# Minibinder variants against an ABM domain-containing protein from Actinomycetes

Target sequence: MSAVRSHRYSVADADLEEFLARRASLIATVRERHPGLTRTVLIRLEDGTYTDTWHWEDAGQMGAAFAAIATFAEAPLTMALTKDATAQNGQVVDER

Starting minibinder, 85 residues: PTEAEVERFRDQAKRAINWFVLMLQSLGFNDKDAKRLEKRLTEEANKFVERSKKRGVLSLFGLVHTLQKAYAELKAILEKERAAQ

A model of the two together, with the target as the first chain:
């Protein structure tokens, strides 16, 4: 069963370009080492904050990847450009 | 470094620490463990900031590296405590 982890956060407009570049580099690094990462979606909500959802083949691969991502300097460097980040894990129950 | 640059650096440290706390929580550690990590990383960040001010160099990579080491150390301690229960 495919799994997701979503972060919710804000990013200052002045930091957005740098954040997107760092996020892209981080995703590339993660995909090289963790082929279970299938899709990422970054959405700006109407209140100006973001949801950042990463899709994984299963919860086991997601858990292993996030344990490893804590050792990547790119991850905390990217997240240092966000404010008030929260996280939720979930499973996909329907996709059309 | 200017006072404004130091304040931005402190803010980046807080945001990186928050991310490490989220990572610990994703591994199933409880609120008490998360608060213990946050305290430890805040202490390490404060020490790093003071050394950086004295040296006149603010390195986000250096800060992140220091925080990662402290995270790994505390995570290992917390894992041992969990296994002993």
């Amino acid at each position: 069963m495919s799994a997701v982890r979503s972060h919710r956060y804000s990013v200052a407009d002045a930091d957005l370009e740098e954040f997107l570049a760092r996020r892209a580099s981080l995703i590339a690094t993660v995909r090289e080492r963790h082929p279970g990462l299938t899709r990422t979606v970054l959405i700006r909500l109407e209140d100006g904050t973001y949801t950042d959802t990463w899709h994984w083949e299963d919860a086991g691969q997601m858990g292993a990847a996030f344990a490893a991502i804590a050792t990547f300097a790119e991850a905390p460097l990217t997240m240092a450009l966000t404010k008030d980040a929260t996280a939720q894990n979930g499973q996909v129950v329907d996709e059309r | 470094p200017t006072e404004a640059e130091v304040e931005r650096f402190r803010d980046q440290a807080k945001r990186a620490i928050n991310w490490f706390v989220l990572m610990l929580q994703s591994l199933g550690f409880n609120d008490k463990d998360a608060k213990r990590l946050e305290k430890r990383l805040t202490e390490e960040a404060n020490k790093f900031v003071e050394r950086s001010k004295k040296r006149g160099v603010l390195s986000l990579f250096g800060l992140v590296h220091t925080l990662q080491k402290a995270y790994a150390e505390l995570k290992a301690i917390l894992e041992k405590e969990r296994a002993a229960q």

The site centres on a largely helical stretch of the target, from Phe66 to Leu81, and continues through a loop into the strand holding Thr86 and Ala87. Target Arg5 and His7 lie on another strand nearby. The binder meets this surface with helices 1 and 3.

All structures and binding outcomes here are computed, and none is measured. Each variant is compared with its parent, the best design up to that point. Residues belong to the binder unless identified as the target's.

## Helix 1 and its neighbours on helix 3

Arg15→Tyr renders the binder far more potent in predicted binding. In helix 1, the arginine rests against target Ala80 and Thr82, and the tyrosine extends that contact to target Lys83. Elsewhere, Arg8 gains a salt bridge to target Glu18, and Ser26 a hydrogen bond to target Arg5. Removing a positive charge near a target lysine may contribute. This variant becomes the parent.

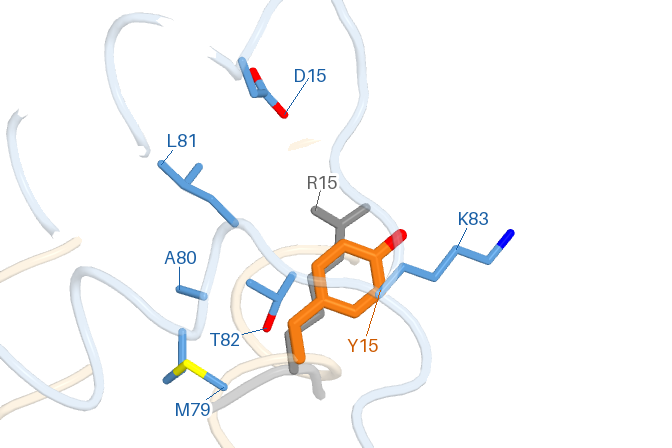
Arg15→Tyr beside target Ala80, Thr82 and Lys83, with the old side chain gray, the new one orange and target residues blue. The close-ups each come from a single predicted structure, whose polar contacts are dashed; the text follows the consensus of the predictions, so the two can differ.

Should Tyr15→Asn and Leu60→Val be made together, recognition of the target is predicted to improve. Asn15 keeps the tyrosine's neighbours and adds hydrogen bonds to the backbone of target Ala80 and Thr82. In helix 3, Val60 retains target Leu77 but releases target Ala80, which Gln12 now touches. A short amide plausibly suits the backbone exposed where the target helix ends, although the pair does not isolate its effect. Both substitutions are carried forward.

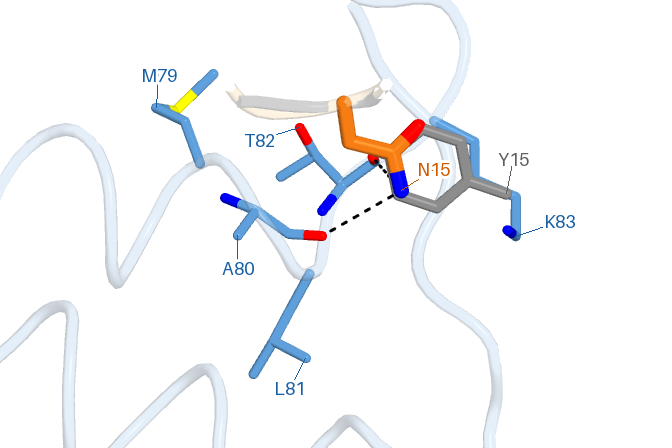
Tyr15→Asn alongside target residues Met79 through Lys83.

After Phe20→Val, the binder shows a large loss in predicted affinity. The phenylalanine lies against target Pro76, whereas valine has no lasting contact. The hydrogen bonds from Asn15 to target Ala80 and from Gln68 to target Ala70 also disappear, despite new packing around target Ala67 and Ala73. Valine seems too short to fill this nonpolar space, and the parent stays.

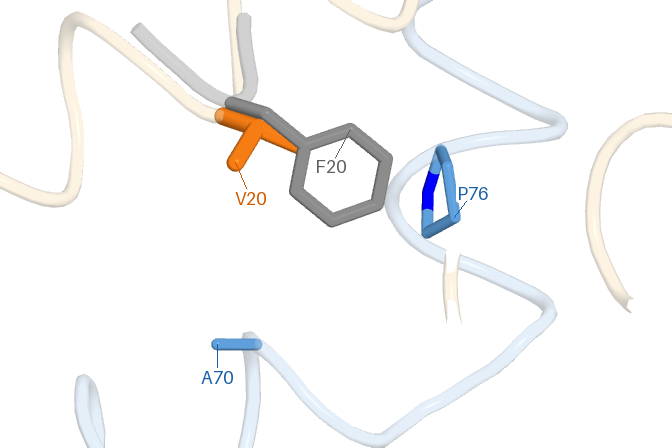
Phe20→Val near target Ala70 and Pro76.

Leu22→Phe with Phe61→Asn leaves the modelled binder far less potent. Leu22 runs along target Ala85, Thr86 and Ala87; the ring keeps only the last of these and meets target Arg5, while Asn18 loses its backbone hydrogen bond to target Ala85. In helix 3, position 61 gives up target Ala73 and merely grazes target Leu77. Added bulk by the strand, lost nonpolar surface on helix 3, or both could be responsible. Neither substitution is kept.

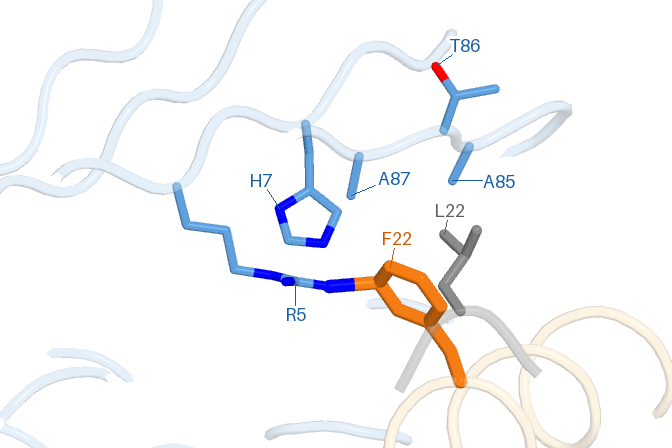
Leu22→Phe among target Arg5, His7, Ala85, Thr86 and Ala87.

Should Asn15→Glu and Met23→Phe be combined, recognition is expected to deteriorate sharply. Glu15 hydrogen-bonds to target Thr82 and the backbone of target Asp84 and Ala85, but it leaves target Ala80 and brings its negative charge close to that aspartate. Phe23 spreads beyond the methionine's partner, target Phe66, onto target Ile69, Ala70 and Met79. Trp19 meanwhile trades target Ile69 and Ala75 for target His7, Tyr9 and Thr82. Charge repulsion and crowding of Trp19 are both plausible costs, and the pair is dropped.

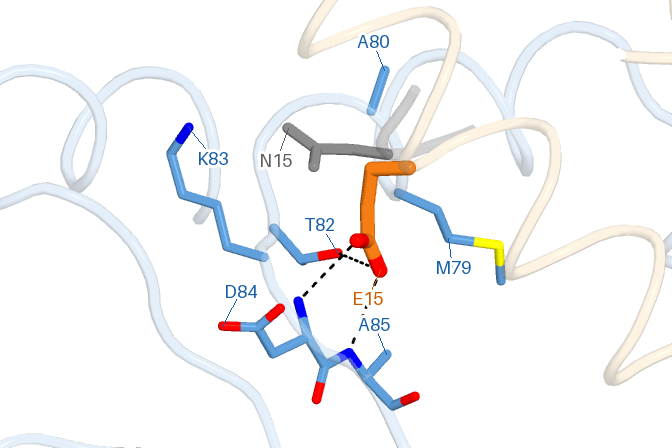
Asn15→Glu with target Ala80, Thr82, Lys83, Asp84 and Ala85.

After Asn15→Phe and Leu22→Glu, computed affinity falls below the parent's. Phe15 covers the same target residues as asparagine, but its ring cannot make the backbone hydrogen bonds. Glu22 leaves target Ala85 through Ala87 for a salt bridge to target Arg5 and a hydrogen bond to target His7. These polar contacts apparently fail to repay what is lost, though the cost cannot be assigned to either position. The parent is retained.

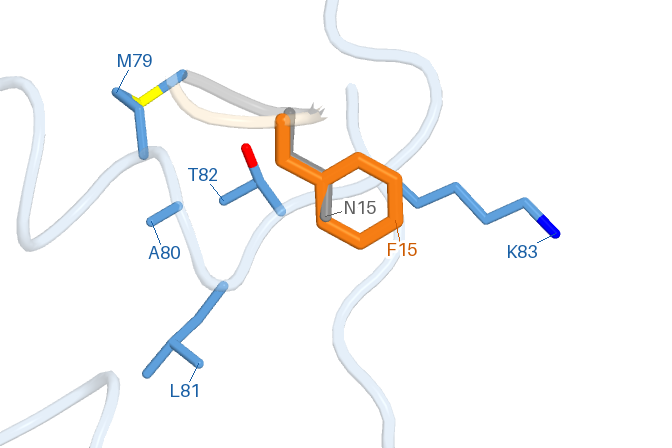
Asn15→Phe next to target Ala80, Thr82 and Lys83.

Asn15→Leu with Gln68→Asn makes the binder much less potent, according to the prediction. In the parent, both side chains hydrogen-bond to the target's backbone, with Gln68 reaching from helix 3 to target Ala70, Thr71 and Phe72. The variant cannot be placed reliably on the target, so its contacts offer no explanation. Leucine lacks an amide and asparagine is shorter than glutamine, so both attachments may suffer. The pair is set aside.

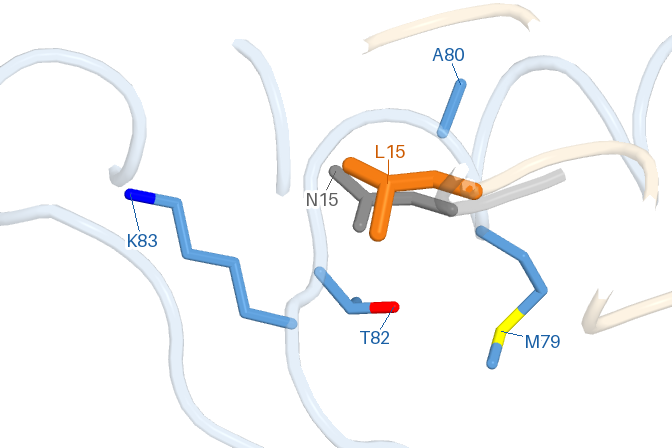
Asn15→Leu with target Met79, Ala80, Thr82 and Lys83.

## The target's helical face, from Phe66 to Ala80

Should Phe61→His be made, predicted recognition continues essentially unaltered. Histidine leans on target Leu77 in place of target Ala73, and Gln68 loses its packing against target Thr71. Position 61 appears to tolerate a more polar ring without profiting from it, so the parent stands.

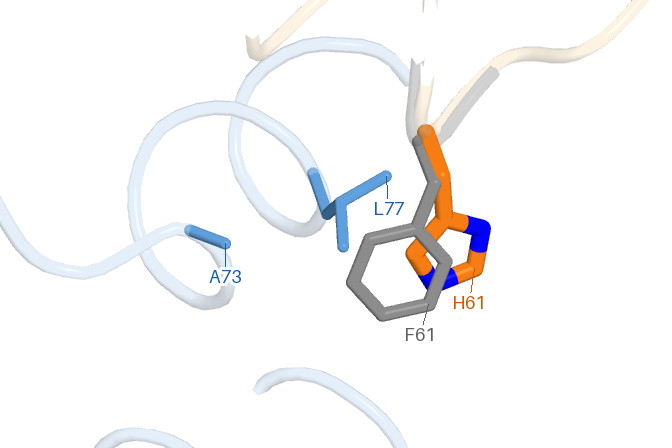
Phe61→His near target Ala73 and Leu77.

After Met23→Ile and Phe61→Leu, the binder shows a gain in predicted affinity over the parent. Position 23 switches from target Phe66 to Ile69, while Leu27 picks up target Phe66 and Ala67, and Phe20 adds target Ala70. Leu61 only brushes target Ala73 and Leu77. The Arg8 salt bridge to target Glu18 and the Gln68 hydrogen bond to target Phe72 are lost. Better nonpolar packing along helix 1 may outweigh those losses, but neither substitution is tested alone. Both enter the parent.

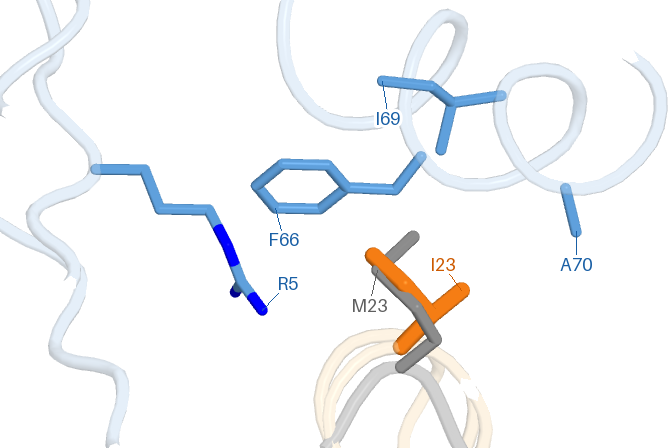
Met23→Ile beside target Phe66, Ile69 and Ala70.

Val60→Arg with Val64→Phe renders the binder less potent in the model. Arginine makes only glancing contact with target Leu77, where valine sits firmly. Phe64 keeps target Pro76 and Leu77 but exchanges target Ala73 for Ala80. On helix 1, Trp19 loses target Pro76, Ile23 moves from target Ile69 to Phe66, and Ser26 releases target Arg5. The larger side chains may disturb how the helices sit together on the target, and neither is kept.

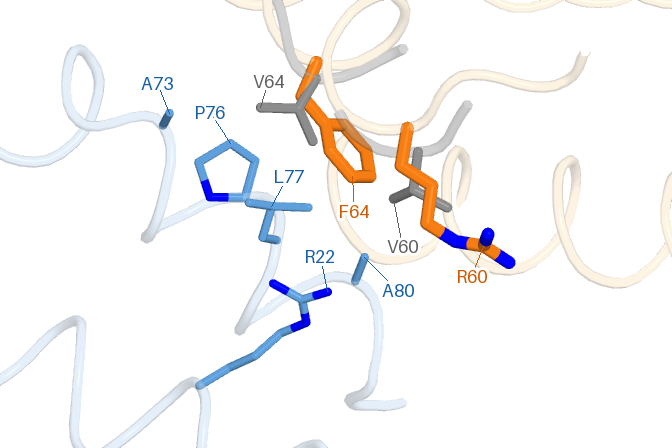
Val60→Arg and Val64→Phe around target Ala73, Pro76, Leu77 and Ala80.

## The target's strands, around Arg5 and Thr86

If Ser26→Asn is made, recognition is predicted to stay about the same. Asparagine preserves the hydrogen bond to target Arg5 and adds one to target Asn89, but positions 26 and 27 both lose touch with target Phe66. The polar gain and nonpolar loss may roughly cancel. Ser26 remains.

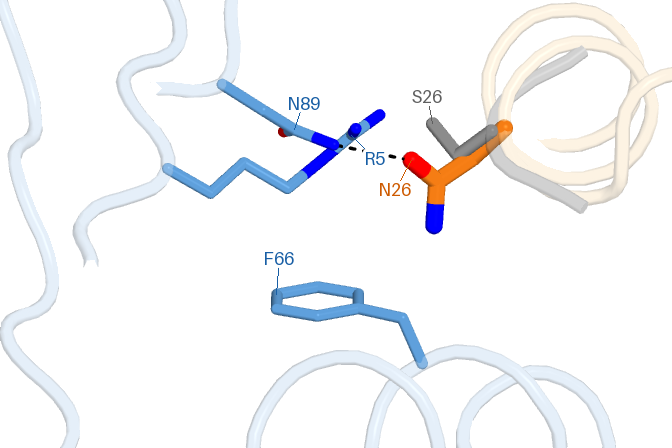
Ser26→Asn with target Arg5, Phe66 and Asn89.

After Leu22→Phe alone, the binder is expected to lose affinity. In this parent, leucine contacts target Ala85 and Thr86, whereas phenylalanine meets target His7, Thr86 and Ala87. Gln12 and Asn15 gain contacts, but Asn18 loses its hydrogen bond to target Ala85 and Trp19 leaves target Ile69. Both losses also occur in the earlier Phe22 variant, suggesting that the ring displaces this part of helix 1. Leu22 stays.

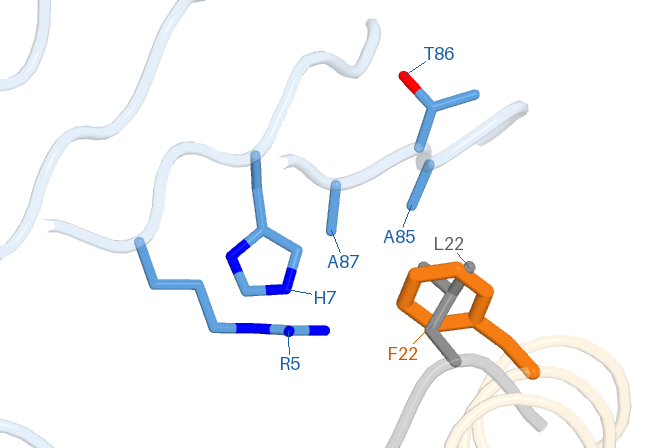
Leu22→Phe beside target His7, Ala85, Thr86 and Ala87.

## Polar side chains near target Thr71 and Ala80 to Ala85

His65→Arg with Gln68→Leu lowers the binder's predicted potency. His65 scarcely reaches target Ala73, and arginine finds no stable partner. Leu68 touches target Thr71 but cannot reproduce the glutamine's hydrogen bonds to the backbone of target Ala70 and Thr71. Trp19 also shifts from target Ile69 and Ala70 toward target His7 and Phe66. Losing the amide is a plausible cause, though Arg65 may share the cost. The parent is unchanged.

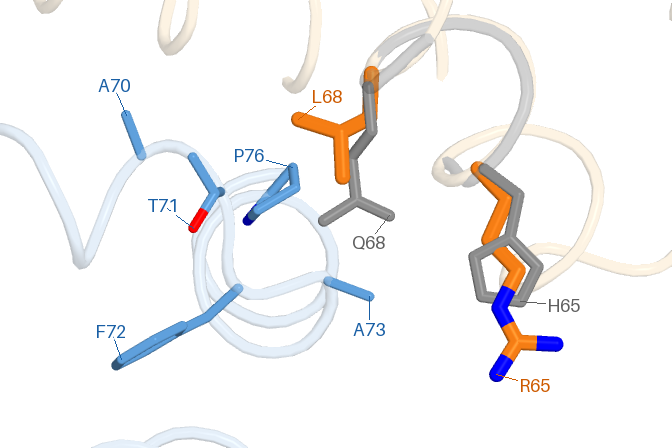
His65→Arg and Gln68→Leu near target Ala70, Thr71, Phe72 and Ala73.

Should Asn15→Gln be made, modelled recognition deteriorates. Glutamine still lies against target Ala80, Thr82 and Lys83, but the backbone hydrogen bonds vanish, as does the contact between Ala16 and target Ala80. The side chains differ by just a methylene, so this single substitution suggests that the amide must sit at the distance asparagine provides. Asn15 is retained.

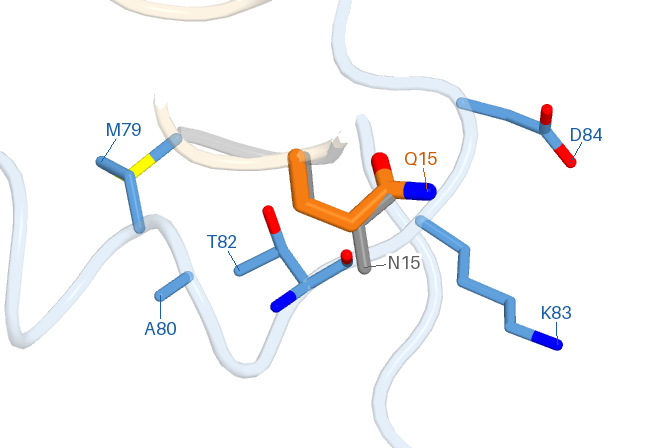
Asn15→Gln facing target Ala80, Thr82 and Lys83.

After Gln12→Leu, computed affinity is roughly at parity with the parent. Either side chain rests on target Ala80, which suggests that this contact needs no polar group. Ser26 loses target Arg5 and Phe66 without an evident net penalty. The substitution is not carried forward.

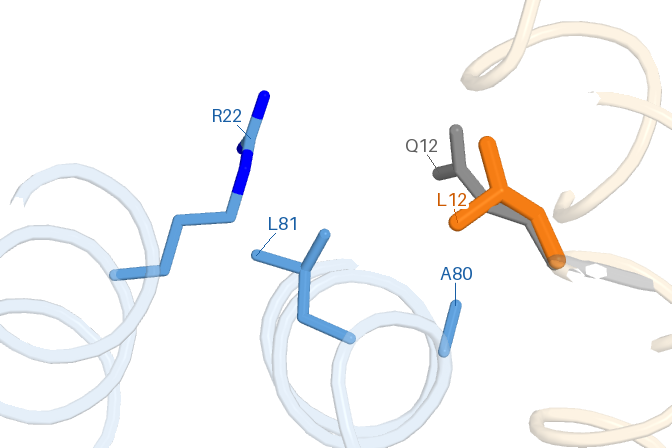
Gln12→Leu with target Arg22, Ala80 and Leu81.

Asn18→Leu with Val64→Glu is predicted to render the binder far less potent. Leu18 touches target Asp84 and Ala85 but forfeits the hydrogen bond to the latter's backbone. Glu64 loses target Ala73 and sets a carboxylate against the target's nonpolar Pro76 and Leu77. Trp19 again leaves target Ile69 and Ala70, here for target His7, Tyr9 and Thr82. The missing bond and the poorly solvated charge could each contribute, and the pair is discarded.

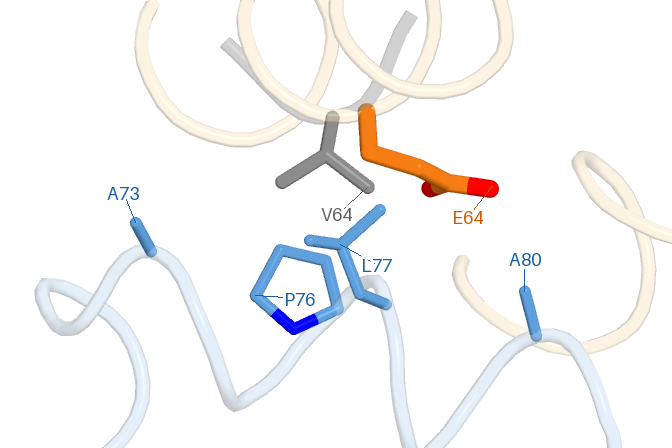
Val64→Glu beside target Ala73, Pro76 and Leu77.

## Aromatic side chains around target Ala70, and the rim

Should Trp19→Phe and Ser26→Asp be made together, recognition is expected to remain much as it is. Phenylalanine reaches the same patch as tryptophan: target Ile69, Ala70, Ala75, Pro76 and Met79. Asp26 forms a salt bridge with target Arg5 and a hydrogen bond with target Asn89, while positions 26 and 27 lose target Phe66. The smaller ring seems adequate, although opposing effects could be hidden within the pair. The parent stays.

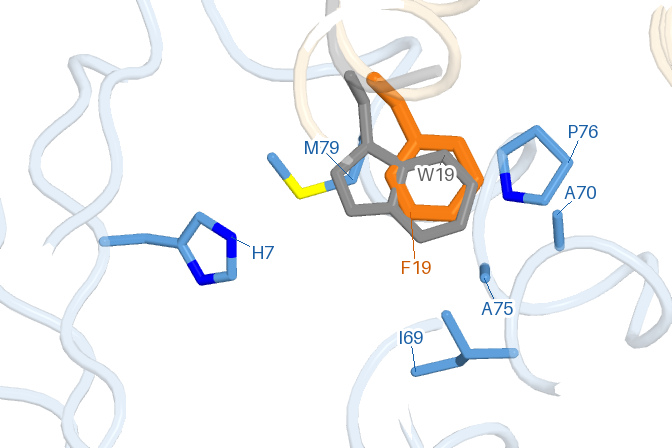
Trp19→Phe among target Ile69, Ala70, Ala75, Pro76 and Met79.

After Asp11→Gln and Tyr71→Trp, predicted affinity is about level with the parent's. Asp11 only skims target Lys83, and glutamine makes no persistent contact. Trp71 sits on target Ala70 as the tyrosine does, so the larger ring finds no new partner. Arg8 regains target Glu18 and Gln68 regains target Phe72, but Phe20 loses target Ala70 and Ile23 loses target Ile69. These exchanges may balance, and neither substitution is adopted.

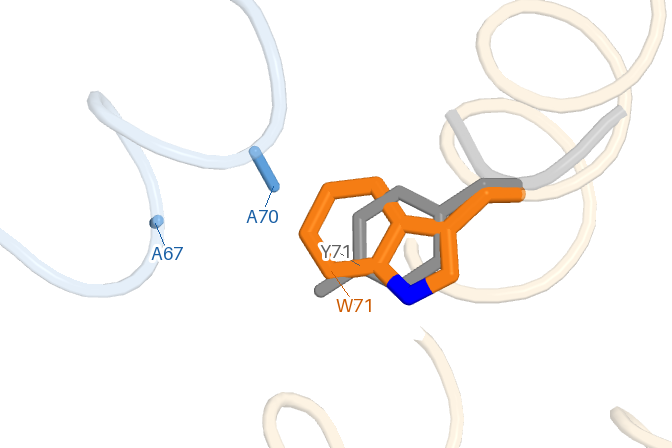
Tyr71→Trp near target Ala67 and Ala70.

## The whole interface

The best design overall differs from the start by Arg15→Asn, Met23→Ile, Leu60→Val and Phe61→Leu. It is predicted to bind far better than the start, and its interface is modelled with confidence.

Final sequence: PTEAEVERFRDQAKNAINWFVLILQSLGFNDKDAKRLEKRLTEEANKFVERSKKRGVLSVLGLVHTLQKAYAELKAILEKERAAQ

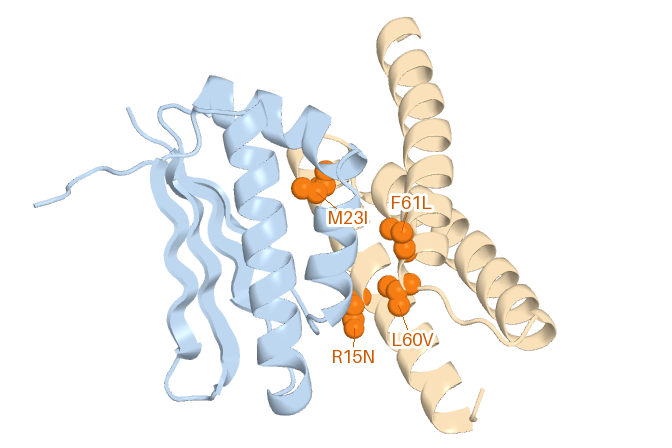
The final complex, with the target pale blue, the binder pale orange and the side chains that differ from the start shown as orange spheres.

The predictions favor a nonpolar core over the target's helical face. Position 19 suits an aromatic ring, with phenylalanine tolerated alongside Asp26, and several poorer variants pull Trp19 away from target Ile69. Position 20 strongly prefers phenylalanine to valine against target Pro76. Aliphatic side chains at 23, 27, 60 and 64 complete the surface, and leucine is favored over phenylalanine at 22, beside the target strand.

Around that core, the predictions favor amides that reach the target's backbone: Asn15 to target Ala80 and Thr82, Asn18 to target Ala85, and Gln68 to target Ala70 and Thr71. The evidence is clearest at 15, where even glutamine falls short, while that for 18 and 68 comes from paired substitutions. The changes tried at 11, 12, 26 and 71, and histidine at 61, make little predicted difference.

The models argue against charge at 15, a small residue at 20 and a bulky ring at 22. Less certainly, they disfavor phenylalanine at 23 and large or charged side chains at 60 and 64. An added salt bridge or hydrogen bond is no assurance of higher predicted affinity when it comes at the expense of nonpolar packing or the existing bonds to the target's backbone.